Q: The target is a DUF1659 domain-containing protein from Clostridium, possibly just one domain of it: MAISSIKTSSSVLLTYKDGVNSKGEAIYKNQRFSKIKVVAKDEDVYSIAGAMANLLMNDVTEITREDKSKLIEA

The starting binder is an antibody Fv, with its heavy chain (HC) and light chain (LC) each numbered sequentially: VH: QVQLQQSGPELVKPGVSVKISCKASGYTFTDYLMYWVKQRPGQGLEWIGWIAPKFGITKYNEKFKGKATLTADTSSSTASMQLSSLTSEDSAVYFCARLKKGRADYWGQGTSVTVSS VL: DIVLTQSPASLAVSLGQRATISCRASESLFYDNKDALNWYQQKPGQPPKLLIYRASTLASGIPARFSGSGSRTDFTLTINPVEADDVATYYCQQGLGFTSTFGSGTKLEIK

Modelled complex:
């Protein structure tokens, strides 16, 4: 029995700092953008994230690509 | 020099659709979002939504969902807005504007849409 | 949605005097040590022009007689001295998060 993975969706997350807690530790938030084509190259996803960062006055600290996959029996 | 050149005025009948274009030059089109803004005669500014030109990722003001559809063509550096099922309430000047770090720093000249019976 | 309330709706100011325009936000616009509040000038028949961003930063090419102040929910645009070229409608705008709103506008006239 062989199990394979089929990528079904892709999204990008922008992580940004949103202040500090009462202990002085940084608080981070994510903004998710769905509807990235699963075949999109990471370079293109990064370019989109750069454009999307203009929604924020503050710098994005991390850009994350998320891919969701279905596991199936081949 | 950054420029946003919008298509010309539209005079249309109720119930049809219209497409307004906004051609960008003087910067890398895919590096920024494009805002769309409505202004009725003698009235204030209303934010319609924005588009990220690569892959056409959009966000809409809830008021304009189903009314406005934002698209972009990266090969021609052109953002477009289609307004559907036009009524007299859609008569306005429509602007595109480039979004940079939370602010609209460059604006198109505006496109007047007049919906008449 | 964040509501921006501008006051007054209109004002008339003599040449050389100070004009003060208020914008109040229904929620704090303070975000990572900055305020997400912008000011625009719109003359009749023209698109809006960015005057001030991040509450108090003057945009490129804007005369120093324009200034912005305030923080969180209460913001002020000051024009001092007022010149004839300043006849316009002024809008505040919030750009916090992925949505945006504009204030209702304040018309400035010379009396």
């Amino acid at each position: 029995m062989a199990i394979s993975s089929i990528k079904t969706s892709s999204s990008v997350l922008l992580t940004y700092k949103d202040g500090v807690n009462s202990k002085g530790e940084a608080i981070y938030k994510n903004q998710r953008f769905s509807k990235i084509k699963v075949v999109a190259k990471d370079e293109d996803v990064y370019s989109i994230a750069g454009a999307m960062a203009n929604l924020l006055m503050n710098d994005v600290t991390e850009i994350t690509r998320e891919d969701k996959s279905k596991l199936i029996e081949a | 020099q950054v420029q946003l050149q919008q298509s010309g005025p539209e005079l249309v009948k109720p119930g049809v659709s219209v497409k307004i274009s906004c051609k960008a030059s003087g910067y890398t089109f895919t590096d920024y979002l494009m805002y769309w803004v409505k202004q009725r005669p003698g009235q204030g500014l209303e934010w319609i939504g924005w588009i990220a030109p690569k892959f056409g990722i959009t966000k809409y003001n809830e008021k304009f969902k189903g009314k406005a559809t934002l698209t972009a063509d990266t090969s021609s550096s052109t953002a477009s807005m289609q307004l559907s099922s036009l009524t007299s309430e859609d008569s306005a000047v429509y602007f595109c504007a480039r979004l940079k770090k939370g602010r609209a720093d460059y604006w198109g000249q505006g496109t007047s849409v007049t919906v008449s019976s | 949605d964040i509501v921006l309330t501008q006051s007054p709706a209109s004002l008339a100011v003599s040449l050389g005097q100070r004009a003060t325009i208020s914008c109040r936000a229904s929620e704090s616009l303070f975000y990572d040590n900055k305020d997400a509040l912008n000011w625009y000038q719109q003359k009749p028949g023209q698109p809006p022009k960015l005057l001030i961003y991040r509450a108090s930063t003057l945009a490129s090419g804007i005369p120093a007689r324009f200034s912005g102040s305030g923080s969180r929910t209460d913001f002020t645009l000051t024009i001092n001295p007022v010149e004839a070229d300043d006849v316009a409608t002024y809008y505040c705008q919030q750009g916090l998060g992925f949505t945006s709103t504009f204030g209702s506008g304040t018309k400035l006239e010379i009396k």

Where do they meet?

A: The HC loops cover a target helix bearing D44, I48, A51, M52, N54 and L55. The LC reaches the following loop, at M57 and N58, and strand residues Y16, Q31 and F33. Every structure and binding effect here is inferred by computation, not observed.

Q: How is binding affected by HC Y32P+L33M+K54Q?

A: Negatively, by prediction. In the template, meaning the best design so far, HC Y32 rests on target N54, HC L33 on target A51, M52 and L55, and HC K54 forms a salt bridge with target D44. The mutant has no reliable pose. Losing the ring or the charge could hurt, as could lengthening the leucine.

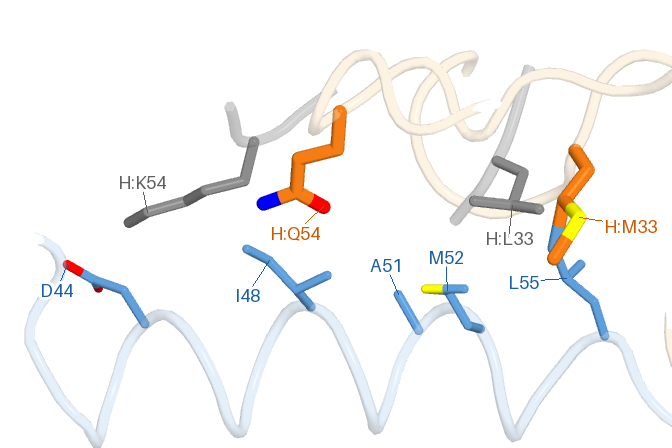
HC L33M and K54Q near target D44, I48, A51, M52 and L55, with old side chains gray, new ones orange and target residues blue. These views use one predicted model apiece and draw its polar contacts as dashes; the text follows the consensus of the predictions, so the two can differ.

Q: Would you keep HC L33H alone or drop it?

A: Drop it; predicted binding suffers. Leucine lies against nonpolar target A51, M52 and L55, whereas histidine yields no dependable pose. A bulky polar ring probably suits that patch poorly.

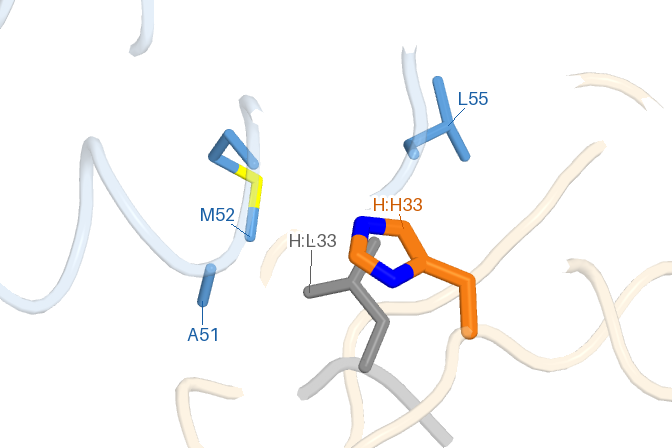
HC L33H beside target A51, M52 and L55.

Q: Suppose someone swaps in HC G102D + LC F98L. Is that an upgrade?

A: No, a predicted downgrade. HC G102 makes a backbone hydrogen bond with target N54, and LC F98 covers target Q31, F33 and L55. The mutant cannot be placed with confidence. A charge near nonpolar surface and a lost aromatic ring are both plausible causes.

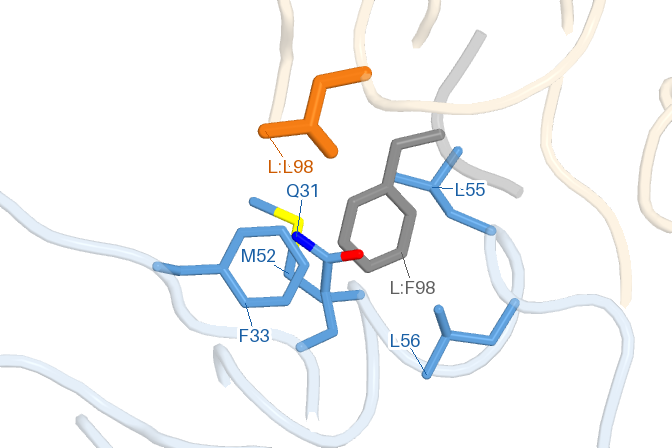
LC F98L with target Q31, F33, L55 and L56.

Q: What does HC L99Y + LC F98M do to binding?

A: Little, in the prediction, so the template stays. The pose does shift. HC L99 touches target N54 and L55, but tyrosine finds no lasting partner. LC M98 retains target Q31 and F33 and trades L55 for Y16 and L56. CDR-H1 loses contacts with target A51 and N54 while CDR-H2 gains some with A51, F33 and Q31, perhaps evening things out.

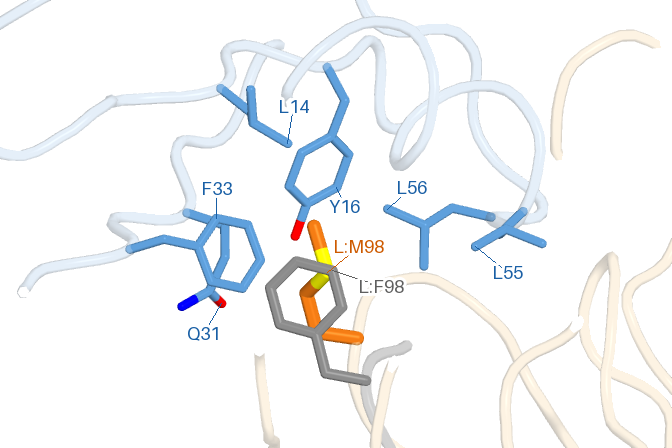
LC F98M among target Y16, Q31, F33, L55 and L56.

Q: Keep or drop LC A36E?

A: Drop it; binding is predicted to weaken. The alanine sits against target M57, and no trustworthy pose emerges with glutamate. A longer, charged side chain likely fits badly beside that methionine.

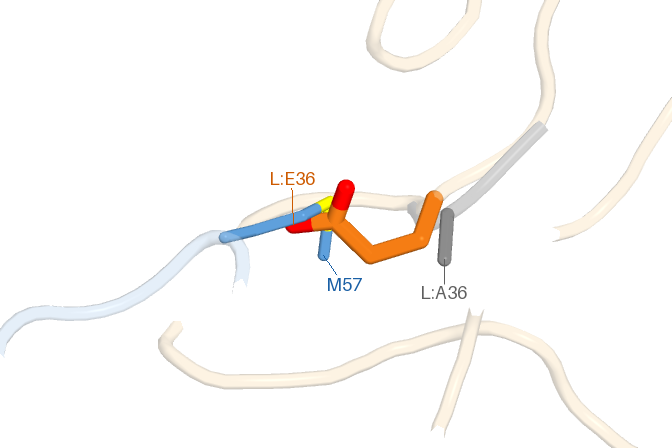
LC A36E laid onto the template's pose, beside target M57.

Q: Would HC D31S+A52V be an upgrade?

A: Yes, a predicted upgrade, and it becomes the template. HC S31 preserves the backbone hydrogen bond to target N54, and HC V52 touches target M52 as alanine does. Elsewhere, HC L33 loses target M52, LC Y31 loses target N58, and LC D32 nears the like-charged target D18. Valine may fill space better, but the contacts don't explain the gain.

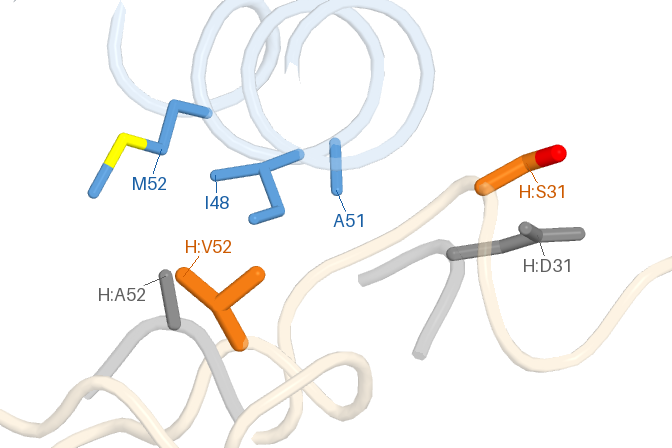
HC D31S and A52V near target I48, A51 and M52.

Q: How does binding respond to HC Y32F+L99S?

A: Negatively, as modelled, with no clear pose. In the template, HC Y32 leans on target N54, and HC L99 on target N54 and L55. Serine offers much less nonpolar surface than leucine, though the missing tyrosine hydroxyl may also matter.

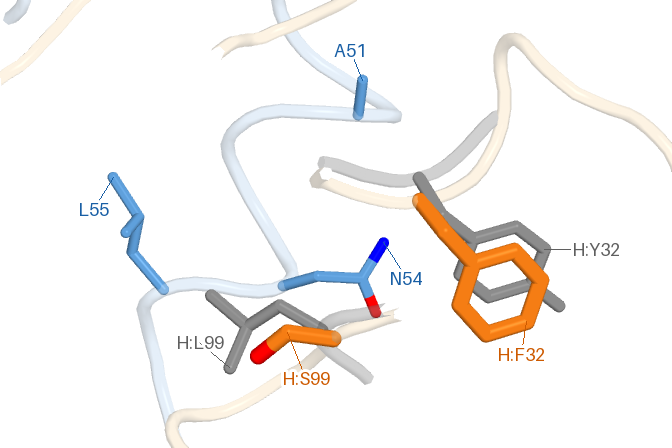
HC Y32F and L99S laid onto the template's pose, near target A51, N54 and L55.

Q: Would you keep HC L99Q + LC D35Y+G97V?

A: Drop it; predicted binding suffers badly, and the pose is uncertain. Glutamine puts a polar group where HC L99 meets target L55. LC D35 and G97 only graze target M57 and L55 respectively, so larger residues might crowd the interface or disturb their loops.

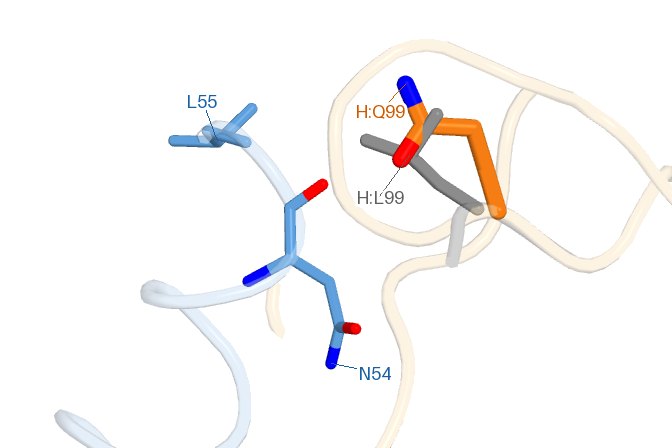
HC L99Q laid onto the template's pose, by target N54 and L55.

Q: Suppose we try HC G102D + LC Y31G. An upgrade?

A: No, a large predicted downgrade. Aspartate again replaces the glycine bonded to target N54, and LC Y31 gives up the ring resting on target M57. No convincing pose results. Both mutants carrying HC G102D lose ground, which casts suspicion on it without isolating it.

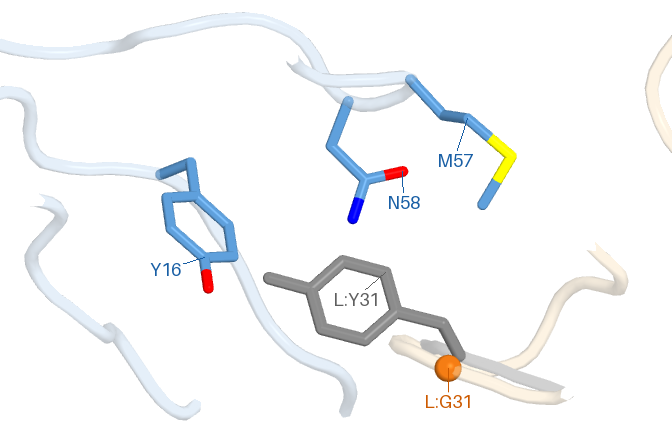
LC Y31G laid onto the template's pose, near target Y16, M57 and N58.

Q: How is binding affected by HC F55M+L99Q + LC G97S?

A: Very negatively, by prediction, and the mutant has no settled pose. In the template, HC F55 lies on target D44 and I48, HC L99 on target N54 and L55, and LC G97 just brushes target L55. HC L99Q now appears in two steep declines, each also altering LC G97, so either position could be responsible.

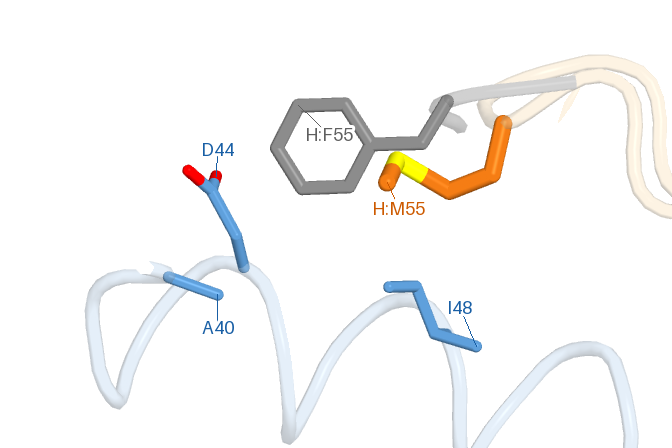
HC F55M beside target A40, D44 and I48.

Q: Keep or drop HC F55Y + LC R54D?

A: Drop it; predicted binding falls sharply, with no reliable pose. Tyrosine adds a hydroxyl to the ring against target D44 and I48. Aspartate replaces the long LC R54 side chain lying on target M57, and its negative charge may be unwelcome at a site with several acidic residues.

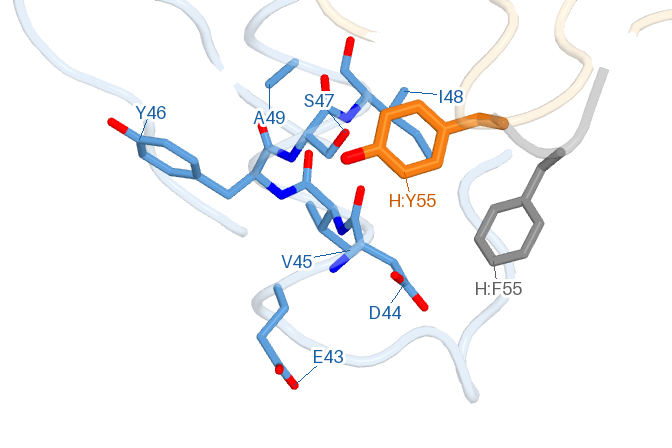
HC F55Y laid onto the template's pose, near target D44, S47 and I48.

Q: Is swapping in HC S31P+K54D an upgrade?

A: No, a computed downgrade, and the placement is unclear. Proline could constrain the backbone through which HC S31 bonds to target N54. HC K54D would turn a salt bridge with target D44 into likely repulsion. Both mutants lacking that lysine fare worse, though neither changes it alone.

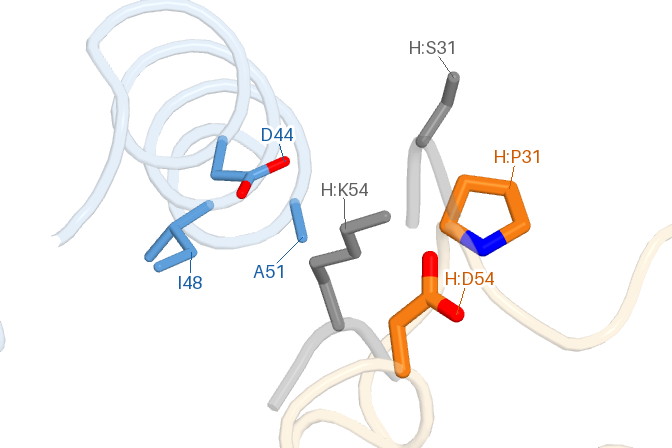
HC S31P and K54D near target D44, I48 and A51.

Q: What does HC L33P do to binding?

A: It helps, by prediction, and is carried into the template. Proline holds leucine's contacts with target A51 and L55 and adds N54. HC L99 loses target N54, while LC F98 gains target L56. Given the histidine and methionine mutants, this spot seems to prefer something compact and nonpolar; proline may also steady the loop.

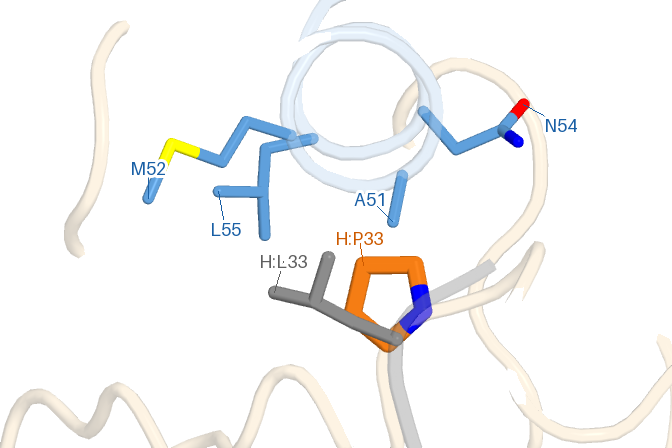
HC L33P against target A51, M52, N54 and L55.

Q: Would you keep LC K34N?

A: Either way; predicted binding hardly shifts, and the template stands. The lysine only skims target M57, and asparagine makes no consistent contact, so there seems little to lose.

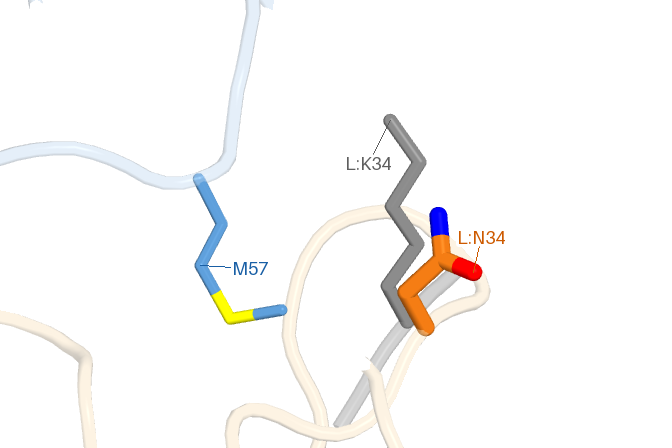
LC K34N near target M57.

Q: Suppose it comes paired, as LC K34N+G95V. An upgrade?

A: No, more of a wash in the prediction, and neither is adopted. LC N34 now rests on target M57, while LC V95 has no steady partner in place of glycine's faint touch on target L55. These small changes apparently count for little.

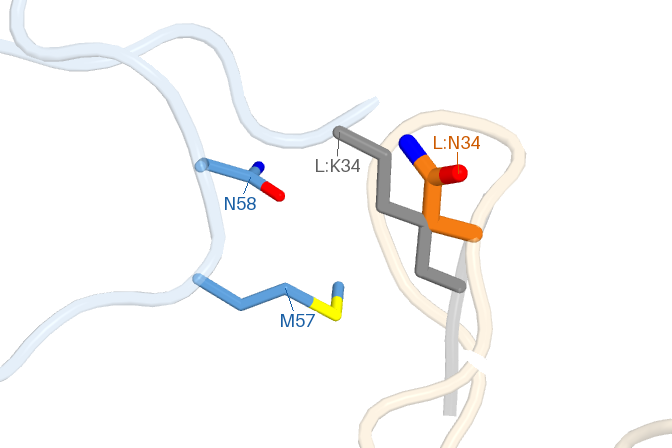
LC K34N with target M57 and N58.

Q: How is binding affected by HC G102L + LC Y31K+K34N?

A: Positively, as modelled, and all three enter the template. HC L102 preserves the backbone bond to target N54 and adds packing on target L55 and M57, nonpolar partners that should suit leucine better than aspartate. LC Y31 gives up a hydrogen bond to target Y16 and contact with N58, its replacement merely grazing M57. However, LC D32 gains hydrogen bonds to target Y16 and N58, and LC N34 lies on target M57 and bonds to N58. The leucine is an appealing explanation, but the credit belongs to the set.

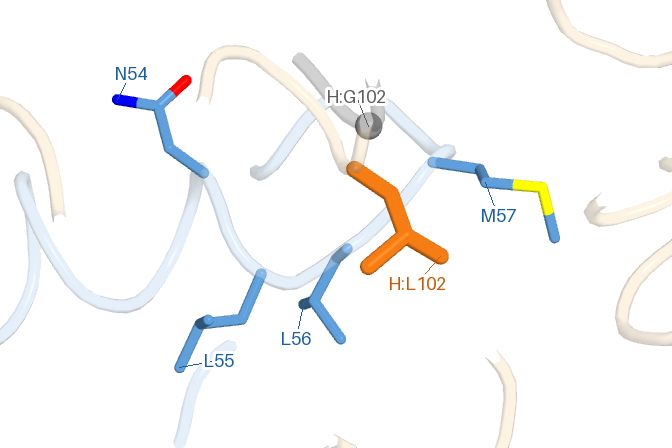
HC G102L against target N54, L55, L56 and M57.

Q: Keep or drop LC A36G?

A: Either way; computed binding is about level, so alanine stays. Removing the methyl leaves only a faint contact with target M57. Taken with the glutamate mutant, this suggests that being small matters more here than the packing itself.

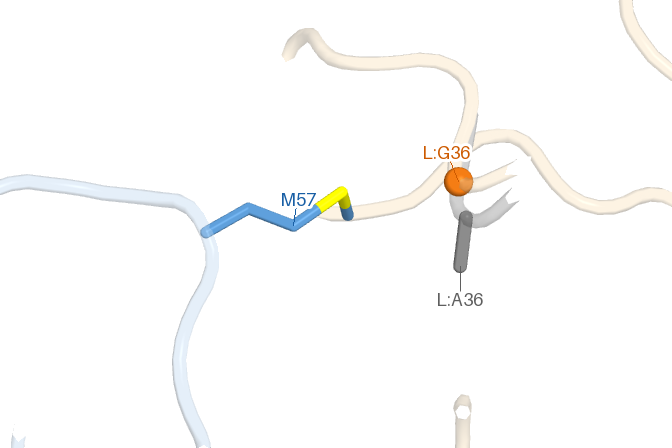
LC A36G beside target M57.

Q: Would HC F55G + LC G95V be an upgrade?

A: Yes, a predicted upgrade, and both join the template. HC F55 covers target A40, D44 and I48, whereas glycine scarcely reaches I48. LC position 95 has no steady contact before or after, and LC F98 loses target L56, so the contacts don't explain the gain. Glycine may relax CDR-H2, which would fit the poor showing of mutants with methionine or tyrosine there, but none of these substitutions is tested alone.

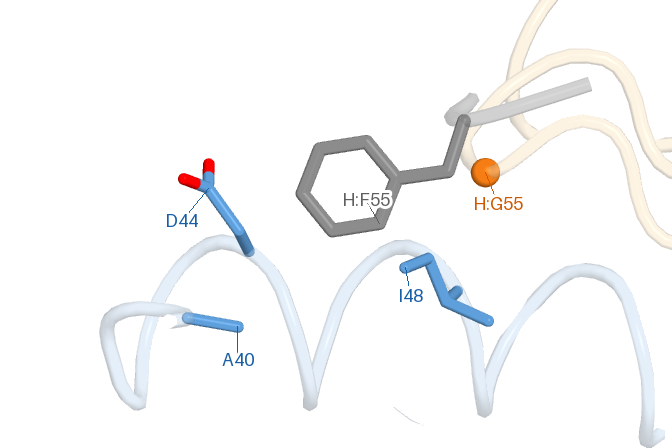
HC F55G near target A40, D44 and I48.

Q: Which design comes out best overall?

A: That one, carrying HC D31S+L33P+A52V+F55G+G102L and LC Y31K+K34N+G95V. It is predicted to bind far better than the start, with a confidently modelled interface. Its sequence is: VH: QVQLQQSGPELVKPGVSVKISCKASGYTFTSYPMYWVKQRPGQGLEWIGWIVPKGGITKYNEKFKGKATLTADTSSSTASMQLSSLTSEDSAVYFCARLKKLRADYWGQGTSVTVSS VL: DIVLTQSPASLAVSLGQRATISCRASESLFKDNNDALNWYQQKPGQPPKLLIYRASTLASGIPARFSGSGSRTDFTLTINPVEADDVATYYCQQVLGFTSTFGSGTKLEIK

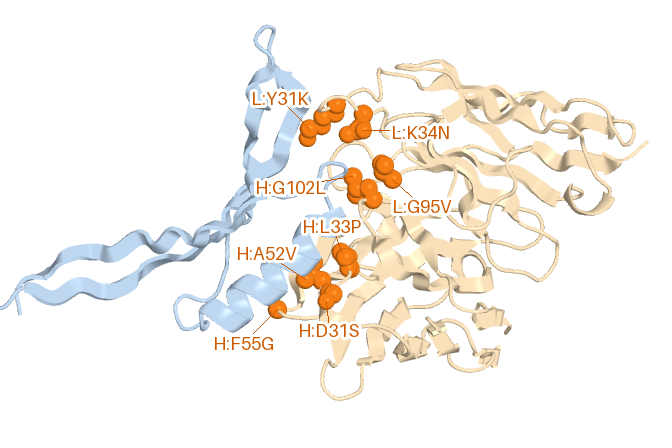
The final complex, with the target pale blue, the binder pale orange and side chains that differ from the start as orange spheres.

Q: So what does this target want from a binder?

A: The predictions favor a grip centered on target N54, L55 and M57. Target N54 takes hydrogen bonds from the backbones of HC S31, K101 and L102, with HC Y32 alongside. The nonpolar surface around it suits compact HC P33, the best-supported single substitution, together with hydrophobic HC L102, W50 and I57 and LC F98. Target M57 is also flanked by small LC A36 and long LC R54.

At the edges, the favored design pairs HC K54 with target D44, HC K101 with target D59, and LC D32 with target K29. LC D32, N33 and N34 supply hydrogen bonds to target Y16, D18 and N58. HC position 55 needs no large side chain.

The predictions disfavor histidine at HC 33 and glutamate at LC 36. Less certainly, since these come only in combinations, they argue against aspartate at HC 102 or LC 54, serine or glutamine at HC 99, enlarging LC G97, and giving up the positive charge of HC K54.